The target is a DUF559 domain-containing protein from Bacteria candidate phyla, and the binder is a minibinder of 86 residues.

Target sequence: MTKIYARKDRKIIRNKLRQNMTKSETVFWKYAKRKNLGYLFRRQYSIGKYIVDFYCPALKLIIEIDGITHLDEDVYNNDVIRQKYLENLGHKILRFKSEEILLNLHAVLENLSIYLKEREKQLQTSASPLPSLRRSGTSS

Starting binder sequence: MSKNEKELKKLVVDFLEEYGDEVDIIPPIRKVRKEYDKGKRKKALKKLRKVLRDSMKELAKKHGDKKKYKKEMKKFDKVLDKVLGE

Modelled complex:
């Protein structure tokens, strides 16, 4: 009897280490797939040596849904290293908690839609090295 | 949010992560959340209790383990009572 209880706990931990899609990630994908948010998102996408939950190539935007409290310090430190690696490649990382997706999805999608348009505008401004050319009046 | 509200939210999220593919209760729970946010706290929490209790009955039928899901529902009832008492 005692061994059955212990085996259950190890299976749960192994499933989390395998990075299986959670319910919250499945729910988010339902609304992000097929350009439903106005941009192409890919799920379980590889960037370098890491796999990210969702990725929008047009915006260099990574979306991560965090539903798990850190199990130990090594998990936390590896997440910091991973985040720095991805950010150094020019990606922006946006994180949502699982409860936001499951319980407050409408507000998440509404705010995300605003953010995606702002991010697109930010990248267009950065790709335009002479923005003053657009704002310069003709001196005469 | 109160400590009891945070605990209730965690229990609901954990339940949805574990059983959300077996019982389709995310839409009614979101409706409960909307009512709660509009200030209809007592009504919303009573609906949440009903939705959770019905889903526990459904799970008990699927898995044949009535005692397990009664125990799980008792955990929700304790926290719901604490939030309602605020």
């Amino acid at each position: 009897m005692t061994k059955i209880y212990a085996r259950k706990d190890r299976k749960i931990i192994r499933n989390k280490l395998r990075q299986n899609m959670t319910k919250s990630e499945t729910v988010f994908w339902k609304y992000a797939k097929r350009k439903n948010l106005g941009y192409l998102f890919r799920r379980q996408y590889s960037i370098g040596k890491y796999i990210v939950d969702f990725y929008c190539p047009a915006l260099k935007l990574i979306i991560e849904i965090d539903g798990i409290t850190h199990l130990d310090e090594d998990v936390y430190n590896n997440d910091v290293i991973r985040q720095k690696y991805l950010e150094n490649l020019g990606h922006k990382i946006l994180r949502f908690k699982s409860e936001e997706i499951l319980l407050n999805l409408h507000a998440v999608l509404e705010n995300l839609s605003i953010y995606l348009k702002e991010r697109e505008k930010q990248l267009q401004t950065s790709a335009s090295p002479l923005p003053s050319l657009r704002r310069s009046g003709t001196s005469s | 949010m109160s400590k009891n509200e945070k605990e209730l939210k965690k229990l609901v999220v954990d339940f949805l992560e574990e059983y959300g593919d077996e019982v389709d209760i995310i839409p009614p729970i979101r409706k409960v959340r909307k009512e709660y946010d509009k200030g209809k706290r007592k009504k919303a929490l009573k609906k949440l209790r009903k939705v959770l209790r019905d889903s526990m009955k459904e799970l008990a039928k699927k898995h044949g383990d009535k005692k397990k899901y009664k125990k799980e529902m008792k955990k929700f009832d304790k926290v719901l009572d604490k939030v309602l008492g605020e």

The structures described here are computed models, and every outcome is a predicted change in binding; nothing was measured.

**Trial 1: Val13→Ile**

The first variant carried one replacement in helix 1 of the binder, Val13→Ile. Predicted affinity was essentially unchanged, so the starting design remained the baseline. Val13 had packed against target Glu99 and Leu103; Ile13 kept Glu99 but touched Ile68 instead of Leu103. Elsewhere, binder Arg33 gained a salt bridge with Glu99, while the backbone hydrogen bond from Gly20 to target Lys23 was lost. One greasy side chain had replaced another only slightly larger, which probably explains the small effect.

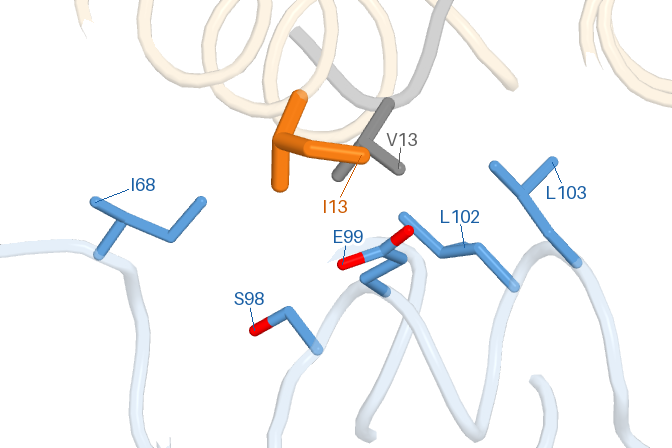
Val13→Ile in close-up, with the old side chain in gray, the new one in orange and target residues Ile68, Ser98, Glu99, Leu102 and Leu103 in blue. Throughout, dashed lines are the polar contacts of just the one model drawn; the text counts only contacts that most of the models share.

**Trial 2: Lys9→Asn and Asp21→Trp**

This variant combined two helix 1 replacements, Lys9→Asn and Asp21→Trp. Predicted affinity decreased, and the baseline was kept. In the baseline, Lys9 formed a salt bridge with target Glu99 and packed against Glu99 and Leu103, while Asp21 formed a salt bridge with target Lys23. Neither asparagine nor tryptophan carries a charge, so both salt bridges were probably forfeited. The model of the variant was too uncertain to show what replaced them, and the two effects could not be separated.

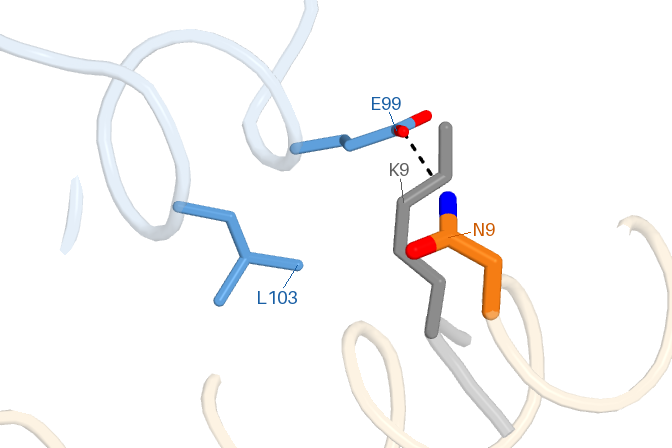
Lys9→Asn in close-up, beside target residues Glu99 and Leu103.

**Trial 3: Glu17→Asp and Arg33→Tyr**

Here Glu17→Asp in helix 1 was paired with Arg33→Tyr in helix 2. Predicted affinity decreased, leaving the baseline in place. Glu17 had been a hub: its side chain hydrogen-bonded to the backbone of target Lys23 and to Ser24 and Ser98, and it packed against Leu102. Arg33 had made only marginal contact with Leu103. Aspartate keeps the negative charge but is shorter, so it may not have reached all of these partners. No reliable binding arrangement was predicted, so this remained an inference, and the share due to Tyr33 was unknown.

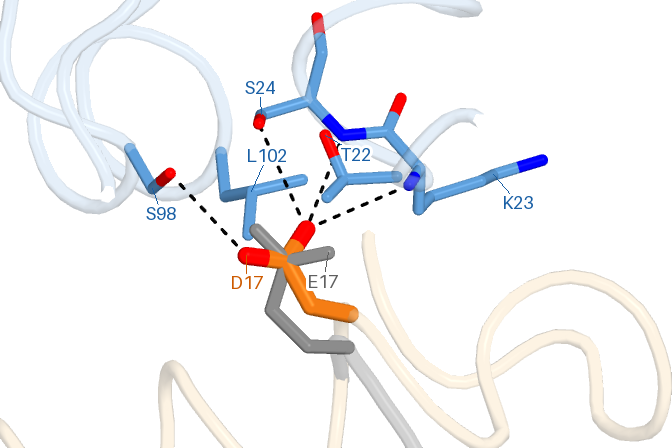
Glu17→Asp in close-up, among target residues Thr22, Lys23, Ser24, Ser98 and Leu102.

**Trial 4: Asp21→Asn and Arg33→Tyr**

Arg33→Tyr appeared again, now with Asp21→Asn in helix 1. Predicted affinity increased greatly, and this variant became the baseline. Asn21 exchanged the salt bridge with target Lys23 for a hydrogen bond to the same residue. Tyr33 packed against Leu103, which Arg33 had hardly met; its aromatic ring probably suits that greasy neighbor better than a charged chain. Glu17 also gained a hydrogen bond to the backbone of Ser24, although Val13 lost its packing on Leu103. The gain belonged to the pair, since neither replacement was tested alone.

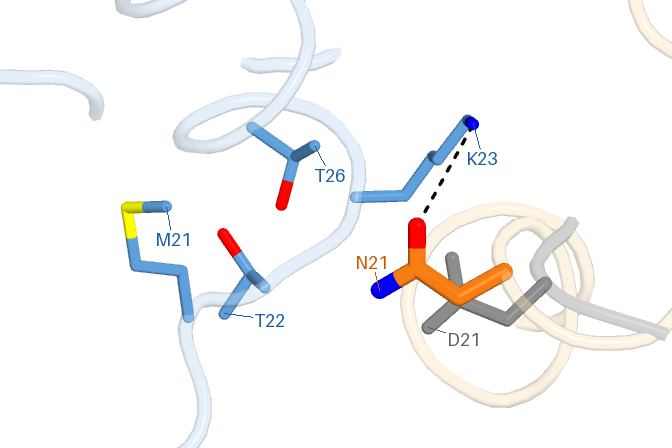
Asp21→Asn in close-up, near target residues Met21, Thr22, Lys23 and Thr26.

**Trial 5: Lys9→Met and Tyr33→Phe**

The next variant carried Lys9→Met in helix 1 and Tyr33→Phe in helix 2. Predicted affinity decreased greatly; the baseline stood. Methionine is long and flexible like lysine but uncharged, so it could not have maintained the salt bridge with target Glu99. Phenylalanine keeps the ring of Tyr33, which had packed against Leu103, but lacks the hydroxyl. The model gave no dependable placement for either new side chain, and the loss could not be divided between them.

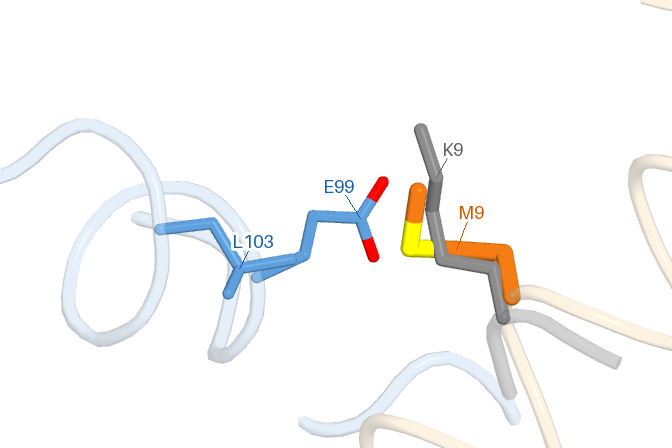
Lys9→Met in close-up, facing target residues Glu99 and Leu103.

**Trial 6: Asp14→Gly and Gly20→Asp**

Two helix 1 positions changed together, Asp14→Gly and Gly20→Asp. Predicted affinity decreased greatly, and the variant was not carried forward. Asp14 had no lasting contact with the target, whereas the backbone of Gly20 hydrogen-bonded to target Lys23. A side chain at position 20 may have crowded this close approach, while glycine at position 14 may have loosened the helix. With no trustworthy model of the bound variant, the contacts could not decide between these explanations.

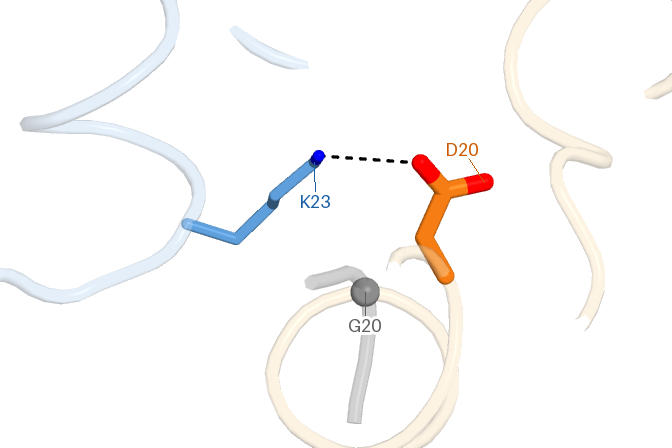
Gly20→Asp in close-up, next to target residue Lys23.

**Trial 7: Glu17→Ile and Glu18→Thr**

Neighboring acidic residues in helix 1 were replaced, Glu17→Ile and Glu18→Thr. Predicted affinity decreased greatly, so the baseline did not change. Glu17 was hydrogen-bonded to the backbone of target Lys23 and Ser24 and to Ser24 and Ser98, with packing on Ser24, Ser98 and Leu102. Glu18 had no stable target contact at this stage. Isoleucine cannot form side-chain hydrogen bonds, which probably contributed to the loss, though the accompanying threonine prevents a firm assignment.

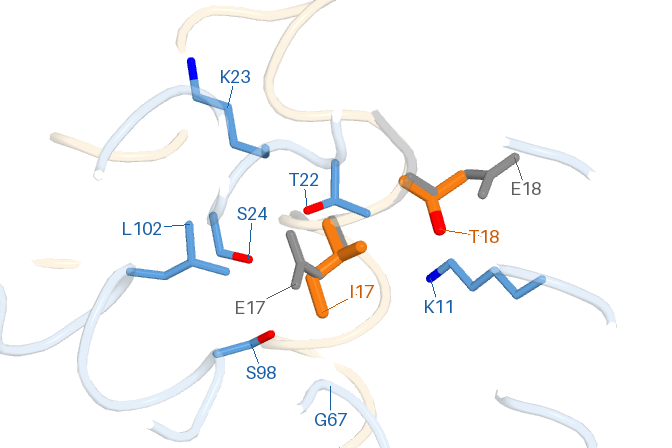
Glu17→Ile and Glu18→Thr laid onto the earlier design's pose, with target residues including Lys23, Ser24, Ser98 and Leu102.

**Trial 8: Lys9→Asn and Gly20→Tyr**

Lys9→Asn returned, this time with Gly20→Tyr, also in helix 1. Predicted affinity decreased greatly, and the baseline was retained. The variant put at risk both the Lys9 salt bridge with target Glu99 and the backbone hydrogen bond from Gly20 to target Lys23. Tyrosine is far bulkier than glycine and may not have fitted where the backbone lay so near the target. The bound model was again unreliable, so the balance between the two replacements stayed open.

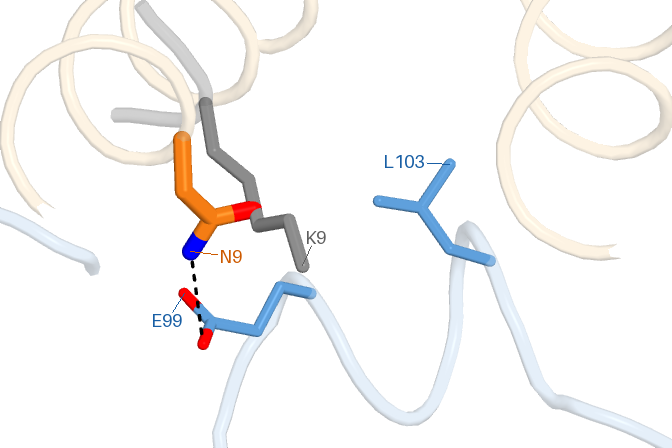
Lys9→Asn in close-up, with target residues Glu99 and Leu103.

**Trial 9: Lys9→Ala and Val13→Ile**

This variant joined Lys9→Ala to Val13→Ile, one helical turn apart. Predicted affinity decreased greatly, and the baseline survived. Alanine removes both the charge that paired with target Glu99 and most of the chain that packed on Glu99 and Leu103. Val13 was now packed against Ser98 and Glu99. Since Val13→Ile alone had made little difference in the starting design, the loss of Lys9 was the likelier cause, but the baseline had since changed and the pair was not separated.

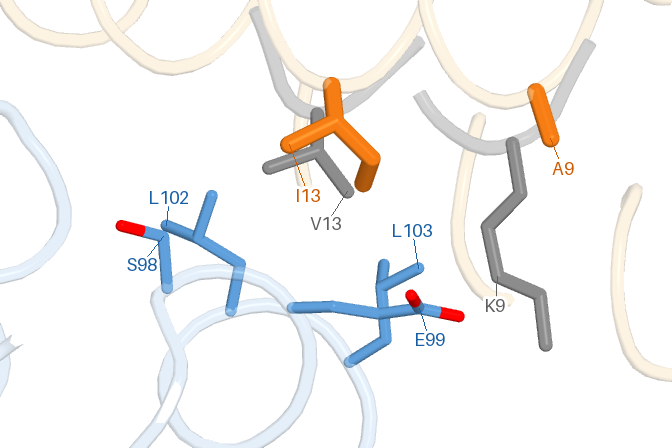
Lys9→Ala and Val13→Ile in close-up, around target residues Ser98, Glu99, Leu102 and Leu103.

**Trial 10: Ile26→Met**

A single helix 2 replacement, Ile26→Met, was made. Predicted affinity increased, and the variant became the new baseline. Ile26 had packed only against target Lys23; Met26 packed against both Lys23 and Leu102, probably because its longer greasy chain reached further. Asn21 also gained hydrogen bonds to the backbone of Met21 and to Thr26. In exchange, Arg30 lost its hydrogen bond to the backbone of Ile101 and its packing on Leu103.

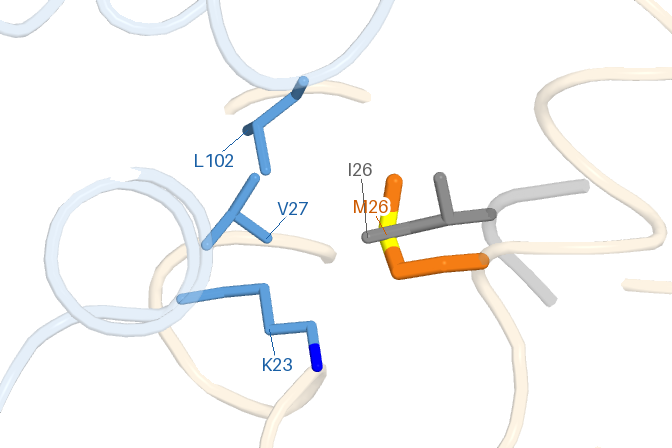
Ile26→Met in close-up, with target residues Lys23, Val27 and Leu102.

**Trial 11: Val13→Lys and Tyr33→Glu**

Two contact positions received charged side chains, Val13→Lys in helix 1 and Tyr33→Glu in helix 2. Predicted affinity decreased greatly, so the baseline remained. Val13 had packed against target Ile68 and Glu99, and Tyr33 against Leu103. Charged groups are poorly matched to the greasy Ile68 and Leu103, which probably hurt. How the variant might sit on the target could not be modelled with confidence, and neither replacement could be blamed alone.

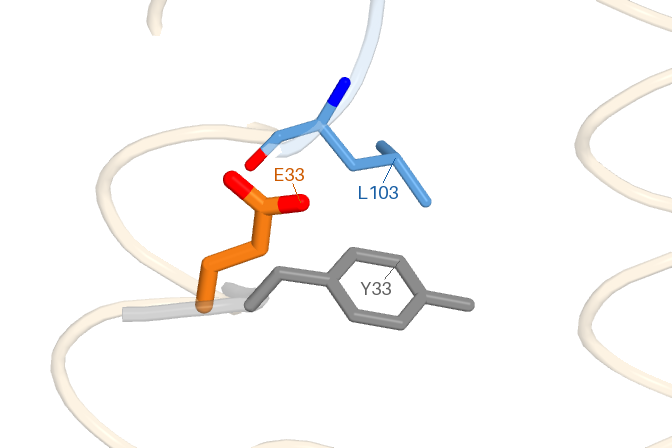
Tyr33→Glu laid onto the earlier design's pose, beside target residue Leu103.

**Trial 12: Lys10→Glu and Met26→Leu**

Lys10→Glu in helix 1 was combined with Met26→Leu in helix 2. Predicted affinity increased, and the baseline moved to this variant. Leu26 preserved the packing on target Lys23 and Leu102, as expected of a similarly greasy side chain. Glu10 gave up the packing of Lys10 on Ile68 and made no stable contact of its own. Arg30 regained its hydrogen bond to the backbone of Ile101. These modest changes do not reveal which replacement brought the gain.

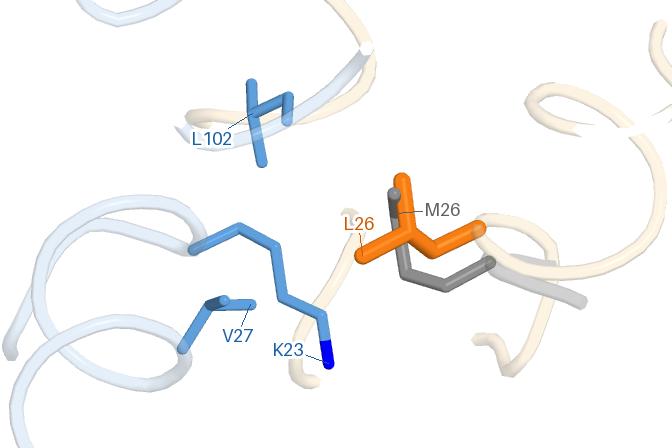
Met26→Leu in close-up, near target residues Lys23, Val27 and Leu102.

**Trial 13: Lys75→Arg and Leu80→Ile**

Both replacements lay in helix 4, Lys75→Arg and Leu80→Ile. Predicted affinity held steady, and the baseline was unchanged. Neither position had a lasting contact with the target before or after. Each replacement also preserved the character of the side chain, positive in one case and greasy in the other, so a neutral result is unsurprising.

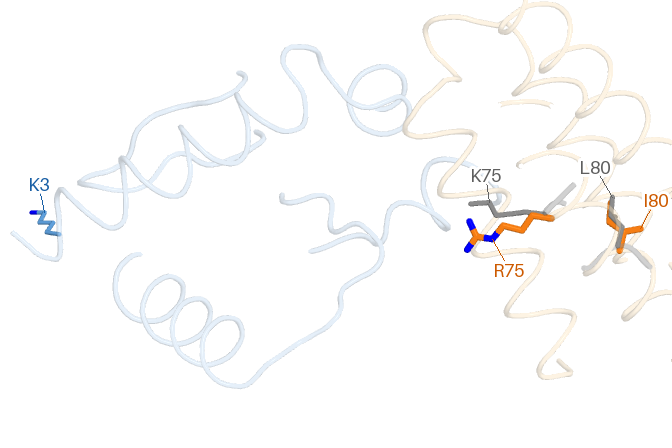
Lys75→Arg and Leu80→Ile in close-up, with target residue Lys3.

**Trial 14: Glu17→Ser**

Glu17→Ser in helix 1 was tested alone. Predicted affinity decreased greatly, and the baseline was kept. By now Glu17 packed against target Thr22, Ser24, Ser98 and Leu102, and its side chain hydrogen-bonded to the backbone of Lys23 and Ser24 and to Ser24 and Ser98. Its own backbone was also hydrogen-bonded to that of Lys23. Serine is polar but much smaller, so it probably could not span this network. Its actual contacts could not be modelled reliably.

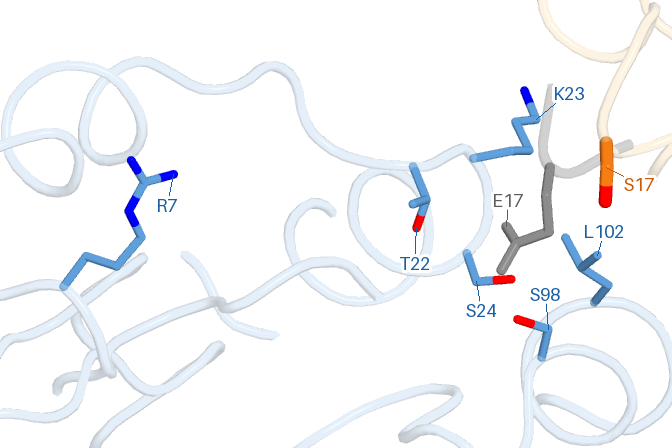
Glu17→Ser in close-up, among target residues including Thr22, Lys23, Ser24, Ser98 and Leu102.

**Trial 15: Asn21→Asp and Tyr33→Phe**

This variant restored the original acid with Asn21→Asp and added Tyr33→Phe. Predicted affinity decreased greatly, and the baseline stayed. The binder shifted on the target. Asn21 had hydrogen-bonded to the backbone of Met21 and to Thr26; Asp21 made only slight contact with Lys23. Phe33 still packed against Leu103, so lost packing there does not explain the result. Glu17 lost its backbone link to Lys23, and Leu26 its packing on Lys23. The negative charge may have suited Asn21's surroundings poorly, but the effect of removing the tyrosine hydroxyl was not isolated.

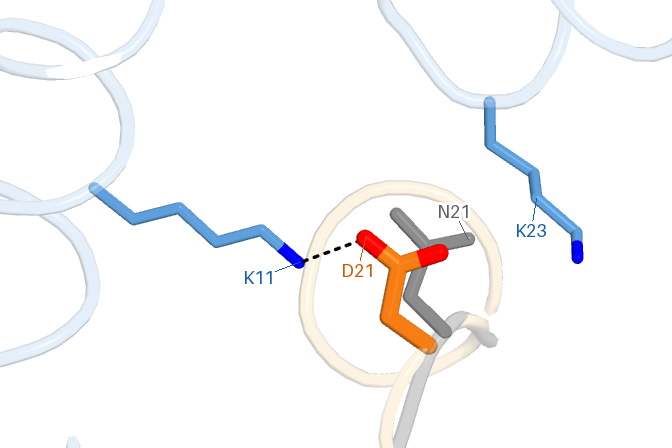
Asn21→Asp with the old binder laid onto the new pose, near target residues Lys11 and Lys23.

**Trial 16: Glu17→Met**

Glu17→Met was another single replacement in helix 1. Predicted affinity decreased greatly, leaving the baseline as it was. Met17 still packed against target Thr22, Ser24, Ser98 and Leu102, yet every hydrogen bond made by Glu17 was gone. Asn21 also lost its contacts with Thr26, while Arg30 gained packing on Leu102. Contact area alone was evidently not enough in the model; the missing polar interactions were the probable cause.

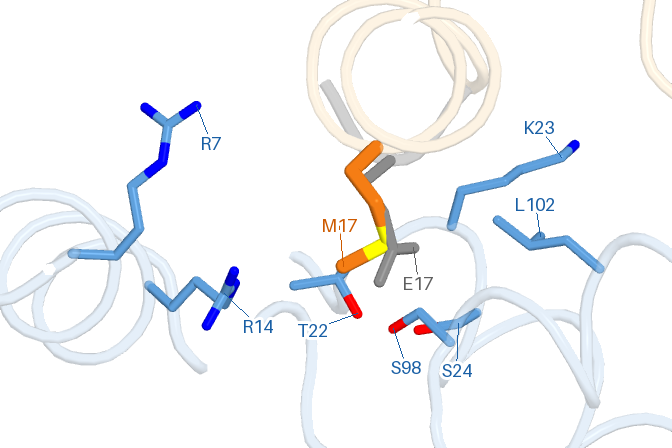
Glu17→Met in close-up, with target residues including Thr22, Lys23, Ser24, Ser98 and Leu102.

**Trial 17: Glu17→Arg and Asn21→Leu**

Glu17→Arg and Asn21→Leu altered two polar positions of helix 1. Predicted affinity decreased greatly, and the baseline was not replaced. Arginine reverses the charge of Glu17, and leucine cannot make the side-chain hydrogen bonds that Asn21 had formed with the backbone of target Met21 and with Thr26. Both changes probably disrupted the polar network, but no credible bound model emerged, and their contributions remained entangled.

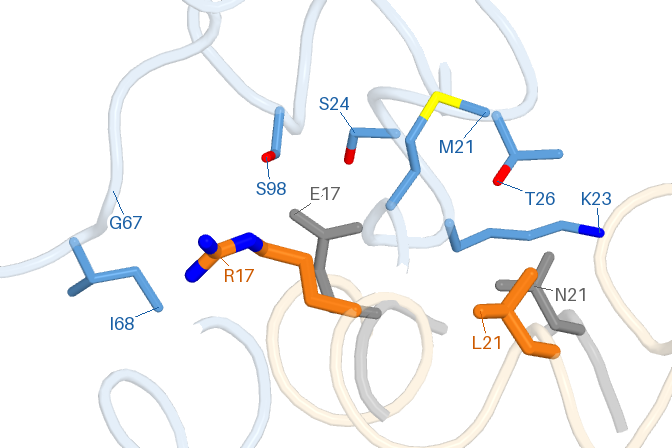
Glu17→Arg and Asn21→Leu in close-up, with target residues including Met21, Lys23, Ser24, Thr26 and Ser98.

**Final design**

The best design was the variant from Trial 12. It differed from the start by Lys10→Glu, Asp21→Asn, Ile26→Leu and Arg33→Tyr, and its predicted affinity was far higher than that of the starting design.

Final binder sequence: MSKNEKELKELVVDFLEEYGNEVDILPPIRKVYKEYDKGKRKKALKKLRKVLRDSMKELAKKHGDKKKYKKEMKKFDKVLDKVLGE

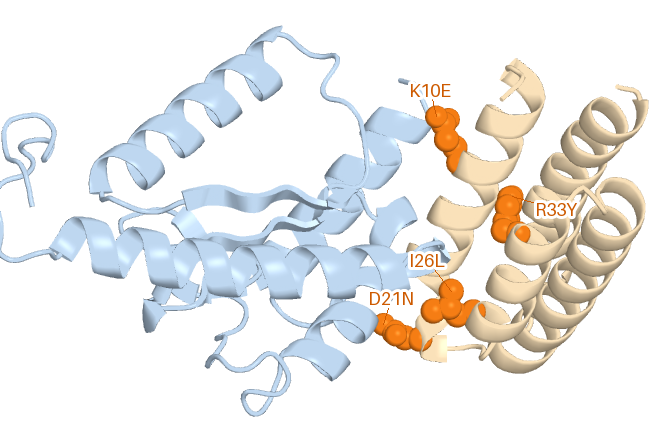
The whole final complex, with the target in pale blue, the binder in pale orange and the side chains that differ from the start as orange spheres.

**What this target wants from a binder**

The predictions favor a binder whose first two helices carry the interface. Position 17 gave the clearest lesson: glutamate combined packing with hydrogen bonds to target Lys23, Ser24 and Ser98. Serine and methionine each failed alone in the predictions, so neither polarity without size nor size without polarity was sufficient. Aspartate, isoleucine and arginine also accompanied losses, always alongside another replacement.

At position 9, a long, positively charged lysine is favored opposite target Glu99. Asparagine, methionine and alanine all coincided with losses, though never alone. Position 21 appears to want a small, uncharged polar residue: asparagine featured in the largest gain, while aspartate, tryptophan and leucine appeared in poorer variants, again in pairs. Position 20 is best left as glycine, whose backbone meets Lys23; both larger replacements accompanied large losses.

The greasy positions were more forgiving. At position 26, methionine outperformed isoleucine on its own, and leucine was at least compatible with a further gain; reaching both Lys23 and Leu102 seems useful. Position 13 accepted valine or isoleucine, while lysine appeared in a much weaker variant. Position 33 favors tyrosine against Leu103, with phenylalanine and glutamate unproven alone but poor in combination. Conservative changes in helix 4, away from the target, offered little. Above all, the predictions advise against trading the polar network around Glu17 for simple greasy contact.